User: The target is a DUF6680 family protein from Bradyrhizobium.

Target sequence: MEGFREKNARRLTIFRTLMATRATNQSPAHVEALNAAPIDFYKDKQVMDAWEEYFMHLTSEPGNNPTWGPRRVDLFVKLLALIGAKVGYDFNVAQMNRIYFPNGRSRHR

Starting antibody Fv, with heavy (HC) and light (LC) chains each numbered sequentially: VH: EVQLVESGGGLIQPGGSLRLSCAASGLTVSKYWMSWVRQAPGKGLEWVSVIDNDGDTEYADSVKGRFTISRDNSKNTLYLQMNSLRAEDTAVYYCAREGFGFTSWGQGTLVTVSS VL: DIQMTQSPSSLSASVGDRVTITCQASQDISDFLNWYQQKPGKAPKLLIYDASNLHTGVPSRFSGSGSGTDFTFTISSLQPEDIATYYCQQNLDGVTTFGQGTRLEIK

Backbone model:
Amino acid sequence: MEGFREKNARRLTIFRTLMATRATNQSPAHVEALNAAPIDFYKDKQVMDAWEEYFMHLTSEPGNNPTWGPRRVDLFVKLLALIGAKVGYDFNVAQMNRIYFPNGRSRHR
Amino acid sequence: EVQLVESGGGLIQPGGSLRLSCAASGLTVSKYWMSWVRQAPGKGLEWVSVIDNDGDTEYADSVKGRFTISRDNSKNTLYLQMNSLRAEDTAVYYCAREGFGFTSWGQGTLVTVSS
Amino acid sequence: DIQMTQSPSSLSASVGDRVTITCQASQDISDFLNWYQQKPGKAPKLLIYDASNLHTGVPSRFSGSGSGTDFTFTISSLQPEDIATYYCQQNLDGVTTFGQGTRLEIK
Repeated sequence: MEGFREKNARRLTIFRTLMATRATNQSPAHVEALNAAPIDFYKDKQVMDAWEEYFMHLTSEPGNNPTWGPRRVDLFVKLLALIGAKVGYDFNVAQMNRIYFPNGRSRHR
Repeated sequence: EVQLVESGGGLIQPGGSLRLSCAASGLTVSKYWMSWVRQAPGKGLEWVSVIDNDGDTEYADSVKGRFTISRDNSKNTLYLQMNSLRAEDTAVYYCAREGFGFTSWGQGTLVTVSS
Repeated sequence: DIQMTQSPSSLSASVGDRVTITCQASQDISDFLNWYQQKPGKAPKLLIYDASNLHTGVPSRFSGSGSGTDFTFTISSLQPEDIATYYCQQNLDGVTTFGQGTRLEIK
């Protein structure tokens, strides 16, 4: 079995990179972290379901849909909450929205 | 409300064994990373051990091979089995839940290792 | 292992003063650094997580900054109830290390 540090270092790196690039979802770092997540979370159905939902939304066409952007953020925050729980972070969607919009601008309006 | 209540501390001779318990309410211990953190009298905080929500564990070098962290999910309780106790293990032992940092702490249980 | 060097070891300040405590990591820990307050006889309380994020319910006079190896904790206007020992903690990979602590006193 892989050791605690090796497993969690990779998972923490994925989580941290997704957090750091939360506003730049097209950046190479964001995409690389997103693509790496299935490898480290393969056996976690909740994480993988959220990952698939976020990934599928990212590959869909925004068109003139005014909810495409807000939905992207909702799906991303859900994925981050699930990954965060696996790497020792305890938060919910409301806490995640505050982190995502640190200057007080928030989706909860 | 989250509550963590440690018990099992006391006075023990060097070389002895002791098992600490941390009873949780308001959270499910198996959903979170749970840690033991100790503080020797008048000293700073020292992390001791962690169990993650997969059940994988790690230990500080100073206790590796002597201490075992575990949990009983049916009792919602975290444990620290301490063997081969030494004078330097004398401390207040806290259990703590990881969240964004250690967001919930118990009030601690004192372990004194003395002749 | 990652060593955390906290400065100063103790510090005296007056009510209303700006107080600054620093923490230095022996290697890059990105922003995986937390700050705790501990009063005598009590368990520690989380104040700041991941370098700069204020934990729920913590007064806004507390703040944190930094990344990599150098981190700063600030109390913008010291209050009498802020008398405590403050600890930094790195948590890069779940195997965590605390700084030695800073004892804060009122002059």

Advisor: Every structure and binding effect here is a computer prediction, not a measurement.

User: What does HC D54T with LC V95P do?

Advisor: It scores below the starting design. HC Asp54 forms salt bridges with target Lys7 and Arg11, and LC Val95 rests on target Phe4 and Arg5. The variant has no reliable pose, so its contacts are unknown.

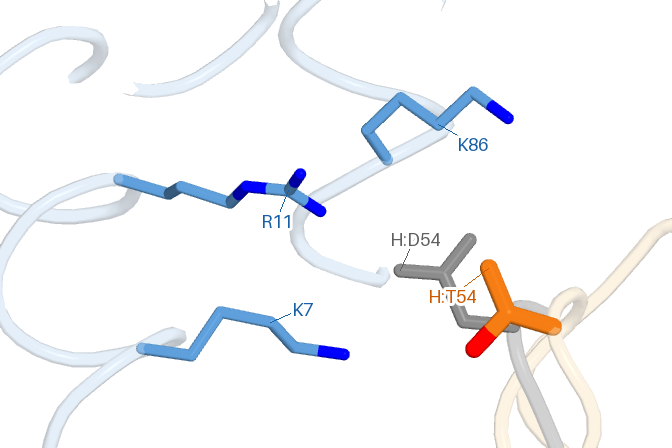
HC D54T overlaid on the earlier pose near Lys7, Arg11 and Lys86, with the old side chain gray, the new orange and target residues blue. Only one of the repeated predictions is pictured each time, with dashes for its possible hydrogen bonds; the description keeps to bonds found in a majority of the models.

User: And HC G99Y with LC D50L?

Advisor: Computed binding stays about level, so neither is kept. HC Tyr99 reaches target Tyr89, Phe91 and the Asp90 backbone, where glycine made little contact. However, LC Leu50 gives up a faint contact with Tyr89, and HC Trp33 leaves target Gly88.

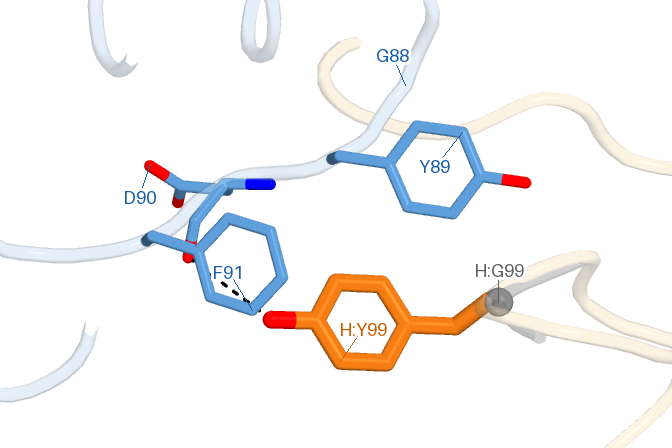
HC G99Y near target Gly88 to Phe91, with the old binder overlaid on the new pose.

User: How does HC N53Y/E98V fare?

Advisor: The calculation favors it, making it the current lead. In CDR-H2, HC Tyr53 trades a hydrogen bond to the target's Ala85 backbone for packing against Ala85 and Lys86. HC Val98 only grazes the target, but removes a negative charge near target Asp90. Either change could help.

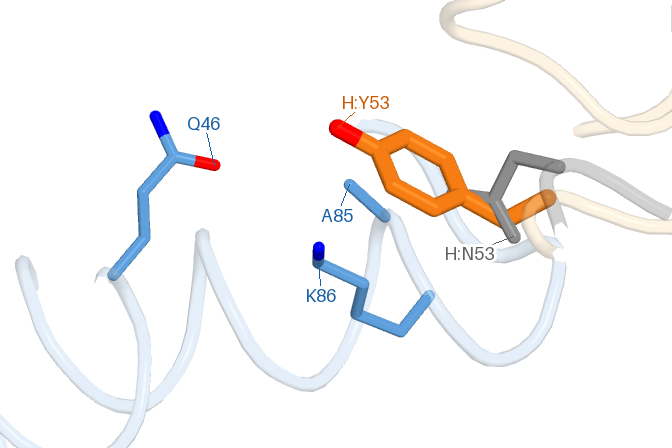
HC N53Y beside target Gln46, Ala85 and Lys86.

User: What about HC V50G/Y53F?

Advisor: Computed binding goes down. HC Gly50 loses most of valine's contact with target Phe4. The pose shifts, and HC Phe53 lies against target Arg11, Phe41 and Lys86, leaving Ala85. HC Trp33 also loses its hydrogen bond to the Lys86 backbone.

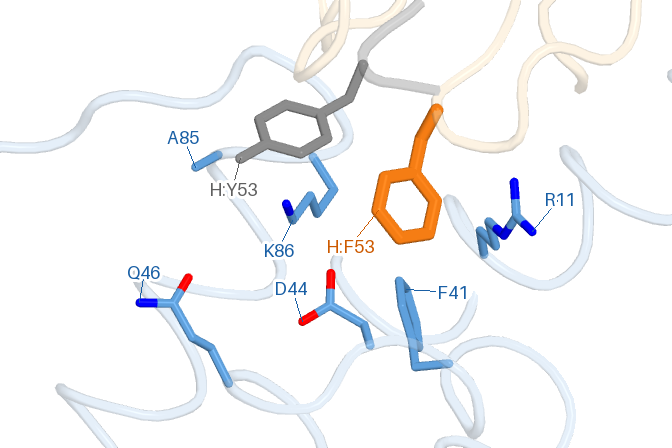
HC Y53F among target Arg11, Phe41, Ala85 and Lys86.

User: Next, HC D52N with LC L92Y?

Advisor: This step scores below the current lead. HC Asn52 still touches target Phe4, but lacks aspartate's salt bridge to Lys7 and hydrogen bond to Asn8. HC Asp54 also loses Lys7, and the LC 91 and 92 backbones release target Arg16. These polar losses plausibly explain the drop.

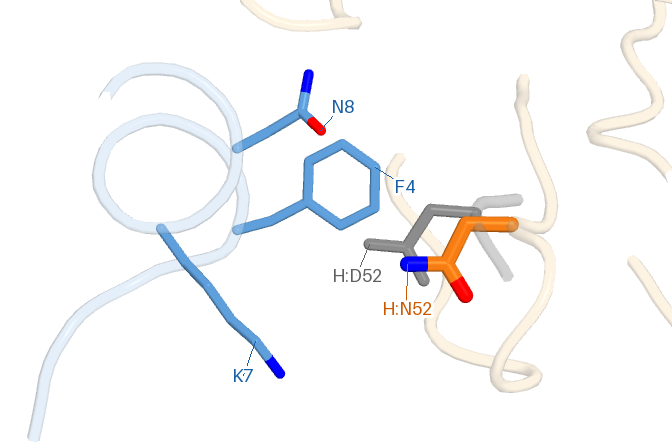
HC D52N near target Phe4, Lys7 and Asn8.

User: And HC Y32W/D54G?

Advisor: The calculation strongly disfavors it. The mutations replace HC Tyr32, which lies against target Asp90, and remove the carboxylate pairing with target Lys7 and Arg11. No dependable pose emerges to show which matters more.

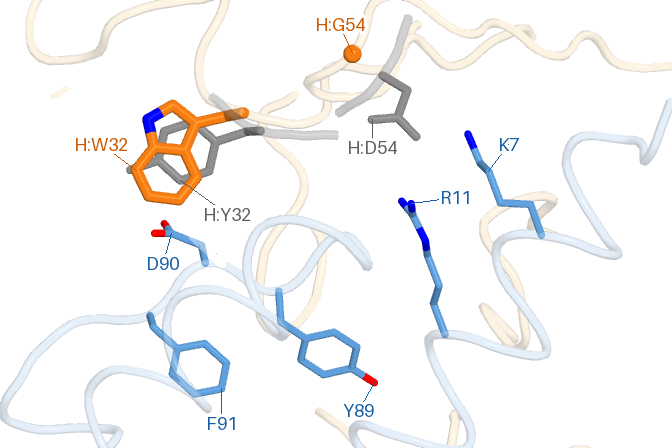
HC Y32W/D54G with target Lys7, Arg11 and Tyr89 to Phe91.

User: What happens with HC Y32M and LC Y49H?

Advisor: Computed binding goes up, and this becomes the current lead. HC Met32 only brushes target Asp90, and HC Phe100 loses that contact. In the framework, LC His49 skims target Tyr100 instead of Gln95. The contacts don't explain the gain.

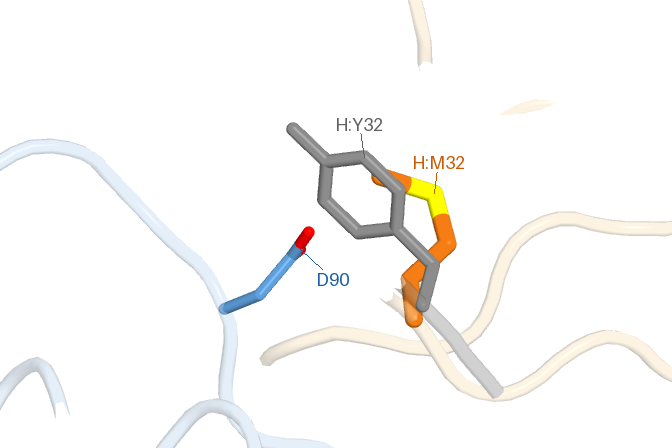
HC Y32M beside target Asp90.

User: How about HC D54P/G99N/F100Q?

Advisor: It scores far below the current lead. HC Pro54 cannot form the salt bridges to target Lys7 and Arg11. In CDR-H3, Asn99 and Gln100 add hydrogen bonds to the target's Asp90 and Gly88 backbones, but the aromatic ring against Tyr89 and Phe91 is gone. The LC backbone bonds to target Arg16 disappear too.

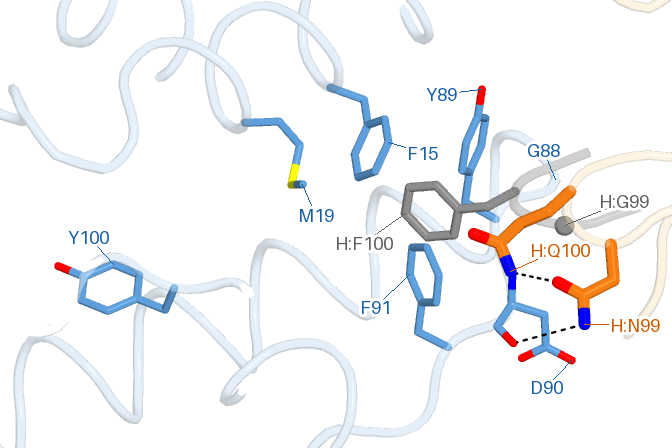
HC G99N/F100Q near target Gly88 to Phe91 and Tyr100.

User: And HC M32K with LC F32W/H49Y?

Advisor: This step is favored by the calculation and becomes the current lead. HC Lys32 packs against target Asp90, whose charge may suit it, though no salt bridge appears. LC Trp32 offers target Arg16 a broader ring than phenylalanine, and the restored LC Tyr49 hydrogen-bonds to target Gln95. The three share the credit.

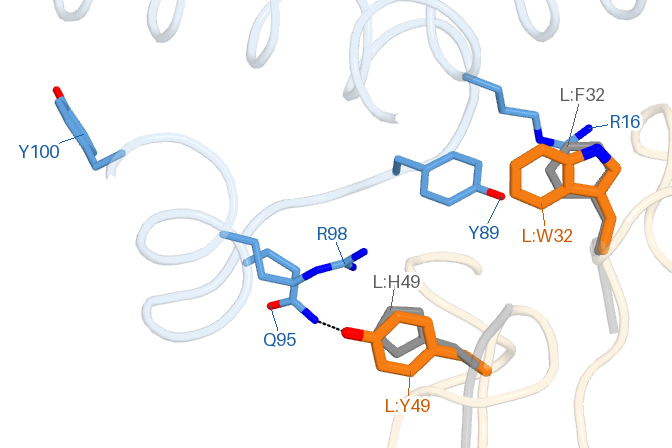
LC F32W/H49Y with target Arg16, Tyr89, Gln95, Arg98 and Tyr100.

User: What does HC Y53N with LC W32Y do?

Advisor: Computed binding falls. HC Asn53 hydrogen-bonds to target Lys86 but no longer packs on Ala85, while LC Tyr32 still meets target Arg16. Both side chains are smaller, so reduced surface coverage may be the cost.

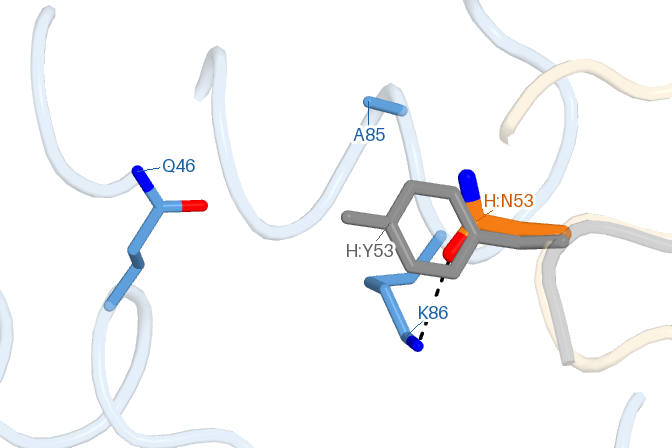
HC Y53N beside target Gln46, Ala85 and Lys86.

User: And HC E58Y with LC D93Y?

Advisor: Computed binding drops sharply. LC Tyr93 spreads across target Arg5, Asn8, Ala9 and Leu12, giving up aspartate's salt bridge to Arg5. HC Tyr58 keeps contact with target Phe4, but HC Val50 and Asp52 lose it, and HC Asp54 approaches the like-charged target Asp44. The added bulk may disturb the fit around Phe4.

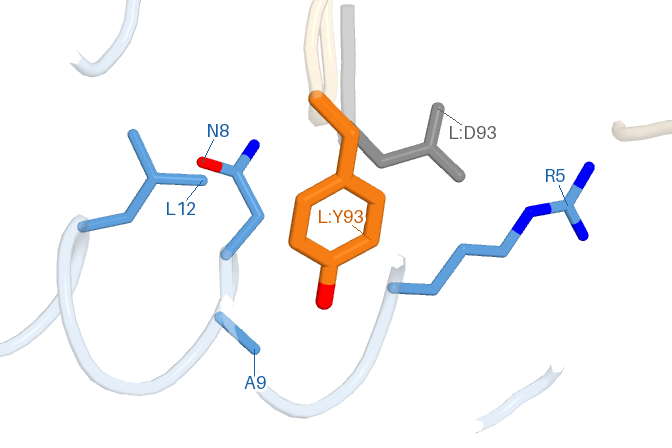
LC D93Y near target Arg5, Asn8, Ala9 and Leu12, with the old binder overlaid on the new pose.

User: How does HC W33T with LC N53H fare?

Advisor: It is heavily disfavored by the calculation. HC Trp33, in CDR-H1, spans target Phe4, Asn8, Val87 and Gly88 and hydrogen-bonds to the Lys86 backbone. Threonine hardly reaches Val87, and the pose shifts. LC His53 loses only a marginal contact with target Arg98, so the missing indole is the likelier cause.

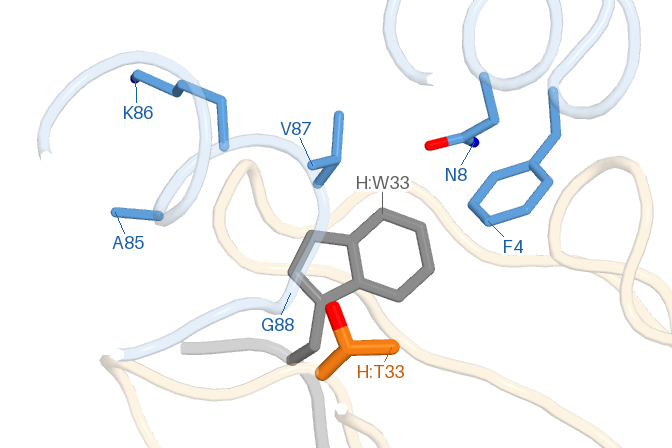
HC W33T with target Phe4, Asn8 and Ala85 to Gly88.

User: What about HC W33H with LC Y49F?

Advisor: It scores below the current lead. HC His33 hydrogen-bonds to the target's Lys86 and Gly88 backbones and touches Val87, but its smaller ring misses Phe4 and Asn8. LC Phe49 lacks the hydroxyl that bonded to target Gln95.

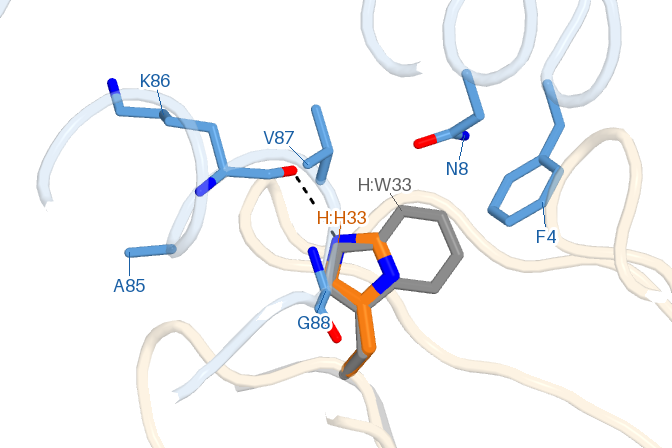
HC W33H with target Phe4, Asn8 and Ala85 to Gly88.

User: And HC W33L with LC W32Y/V95I?

Advisor: Computed binding goes far down. Of tryptophan's target contacts, HC Leu33 retains only Val87, and HC Asp52 loses its bond to target Asn8. LC Tyr32 and Ile95 keep their partners, which suggests the damage comes mainly from HC 33.

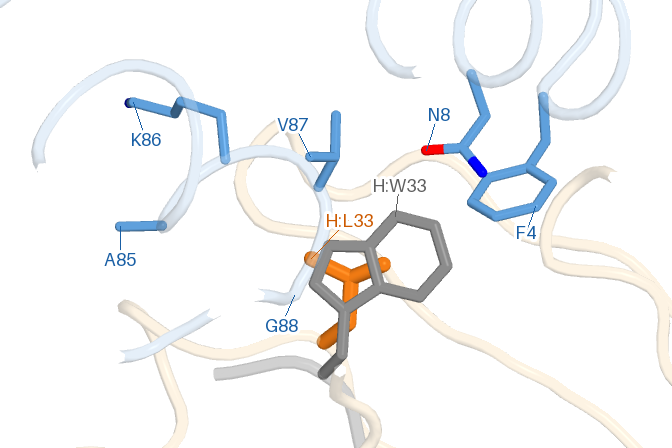
HC W33L with target Phe4, Asn8 and Ala85 to Gly88.

User: What happens with HC D56Q and LC Y49W/D93F?

Advisor: It scores about even with the current lead, which stays. HC Gln56 replaces a salt bridge to target Lys7 with a hydrogen bond, and also reaches Phe4 and the Glu2 backbone. LC Trp49 trades its hydrogen bond for packing on target Gln95 and Arg98. LC Phe93 covers target Ala9 and Leu12, while both LC salt bridges to Arg5 vanish. Gains and losses may cancel.

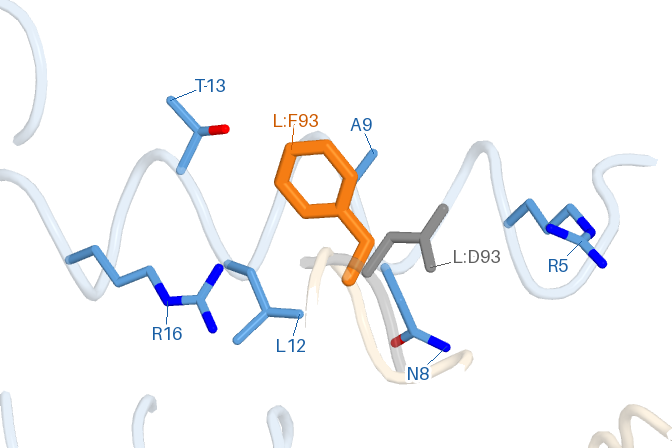
LC D93F near target Arg5, Ala9 and Leu12.

User: And HC F100I with LC N91Q?

Advisor: The calculation disfavors it. HC Phe100 covers target Tyr89, Asp90, Phe91 and Gln95, whereas isoleucine reaches only Tyr89. LC Gln91 keeps the backbone bond to target Arg16, though LC Asp50 loses its bond to Tyr89. The flat ring probably fits this aromatic patch better.

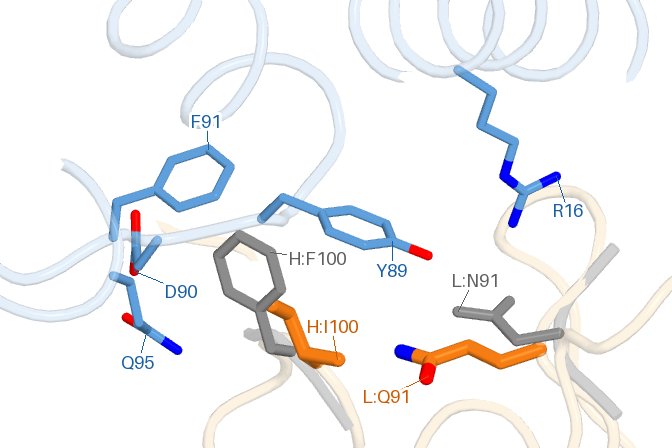
HC F100I and LC N91Q with target Arg16, Tyr89 to Phe91 and Gln95.

User: Which design comes out best overall?

Advisor: The step nine design, which carries HC Y32K/N53Y/E98V and LC F32W. It scores far above the start, with a moderately confident predicted interface.

Final sequences: VH: EVQLVESGGGLIQPGGSLRLSCAASGLTVSKKWMSWVRQAPGKGLEWVSVIDYDGDTEYADSVKGRFTISRDNSKNTLYLQMNSLRAEDTAVYYCARVGFGFTSWGQGTLVTVSS VL: DIQMTQSPSSLSASVGDRVTITCQASQDISDWLNWYQQKPGKAPKLLIYDASNLHTGVPSRFSGSGSGTDFTFTISSLQPEDIATYYCQQNLDGVTTFGQGTRLEIK

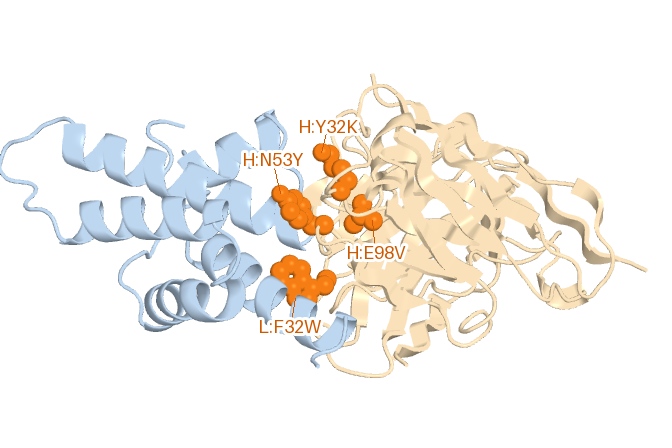
The whole final complex, target pale blue and binder pale orange, with side chains that differ from the start as orange spheres.

User: What does this target want from a binder?

Advisor: The predictions favor large aromatic side chains: HC Trp33 spanning target Phe4, Asn8, Val87 and Gly88, HC Phe100 on Tyr89 and Phe91, HC Tyr53 on Ala85 and Lys86, and LC Trp32 on Arg16. They also favor acids at HC 52 and 54, facing target Lys7 and Arg11. Supporting contacts come from HC Val50 and LC Val95 on target Phe4, HC Arg97 and Lys32 at Asp90, and the LC 91 and 92 backbones at Arg16. HC 56 and LC 49 and 93 appear more adaptable.

The calculations argue against shrinking those rings, neutralizing HC 52 or 54, or adding contacts at the expense of existing ones. Every step combines mutations, so each preference remains an inference.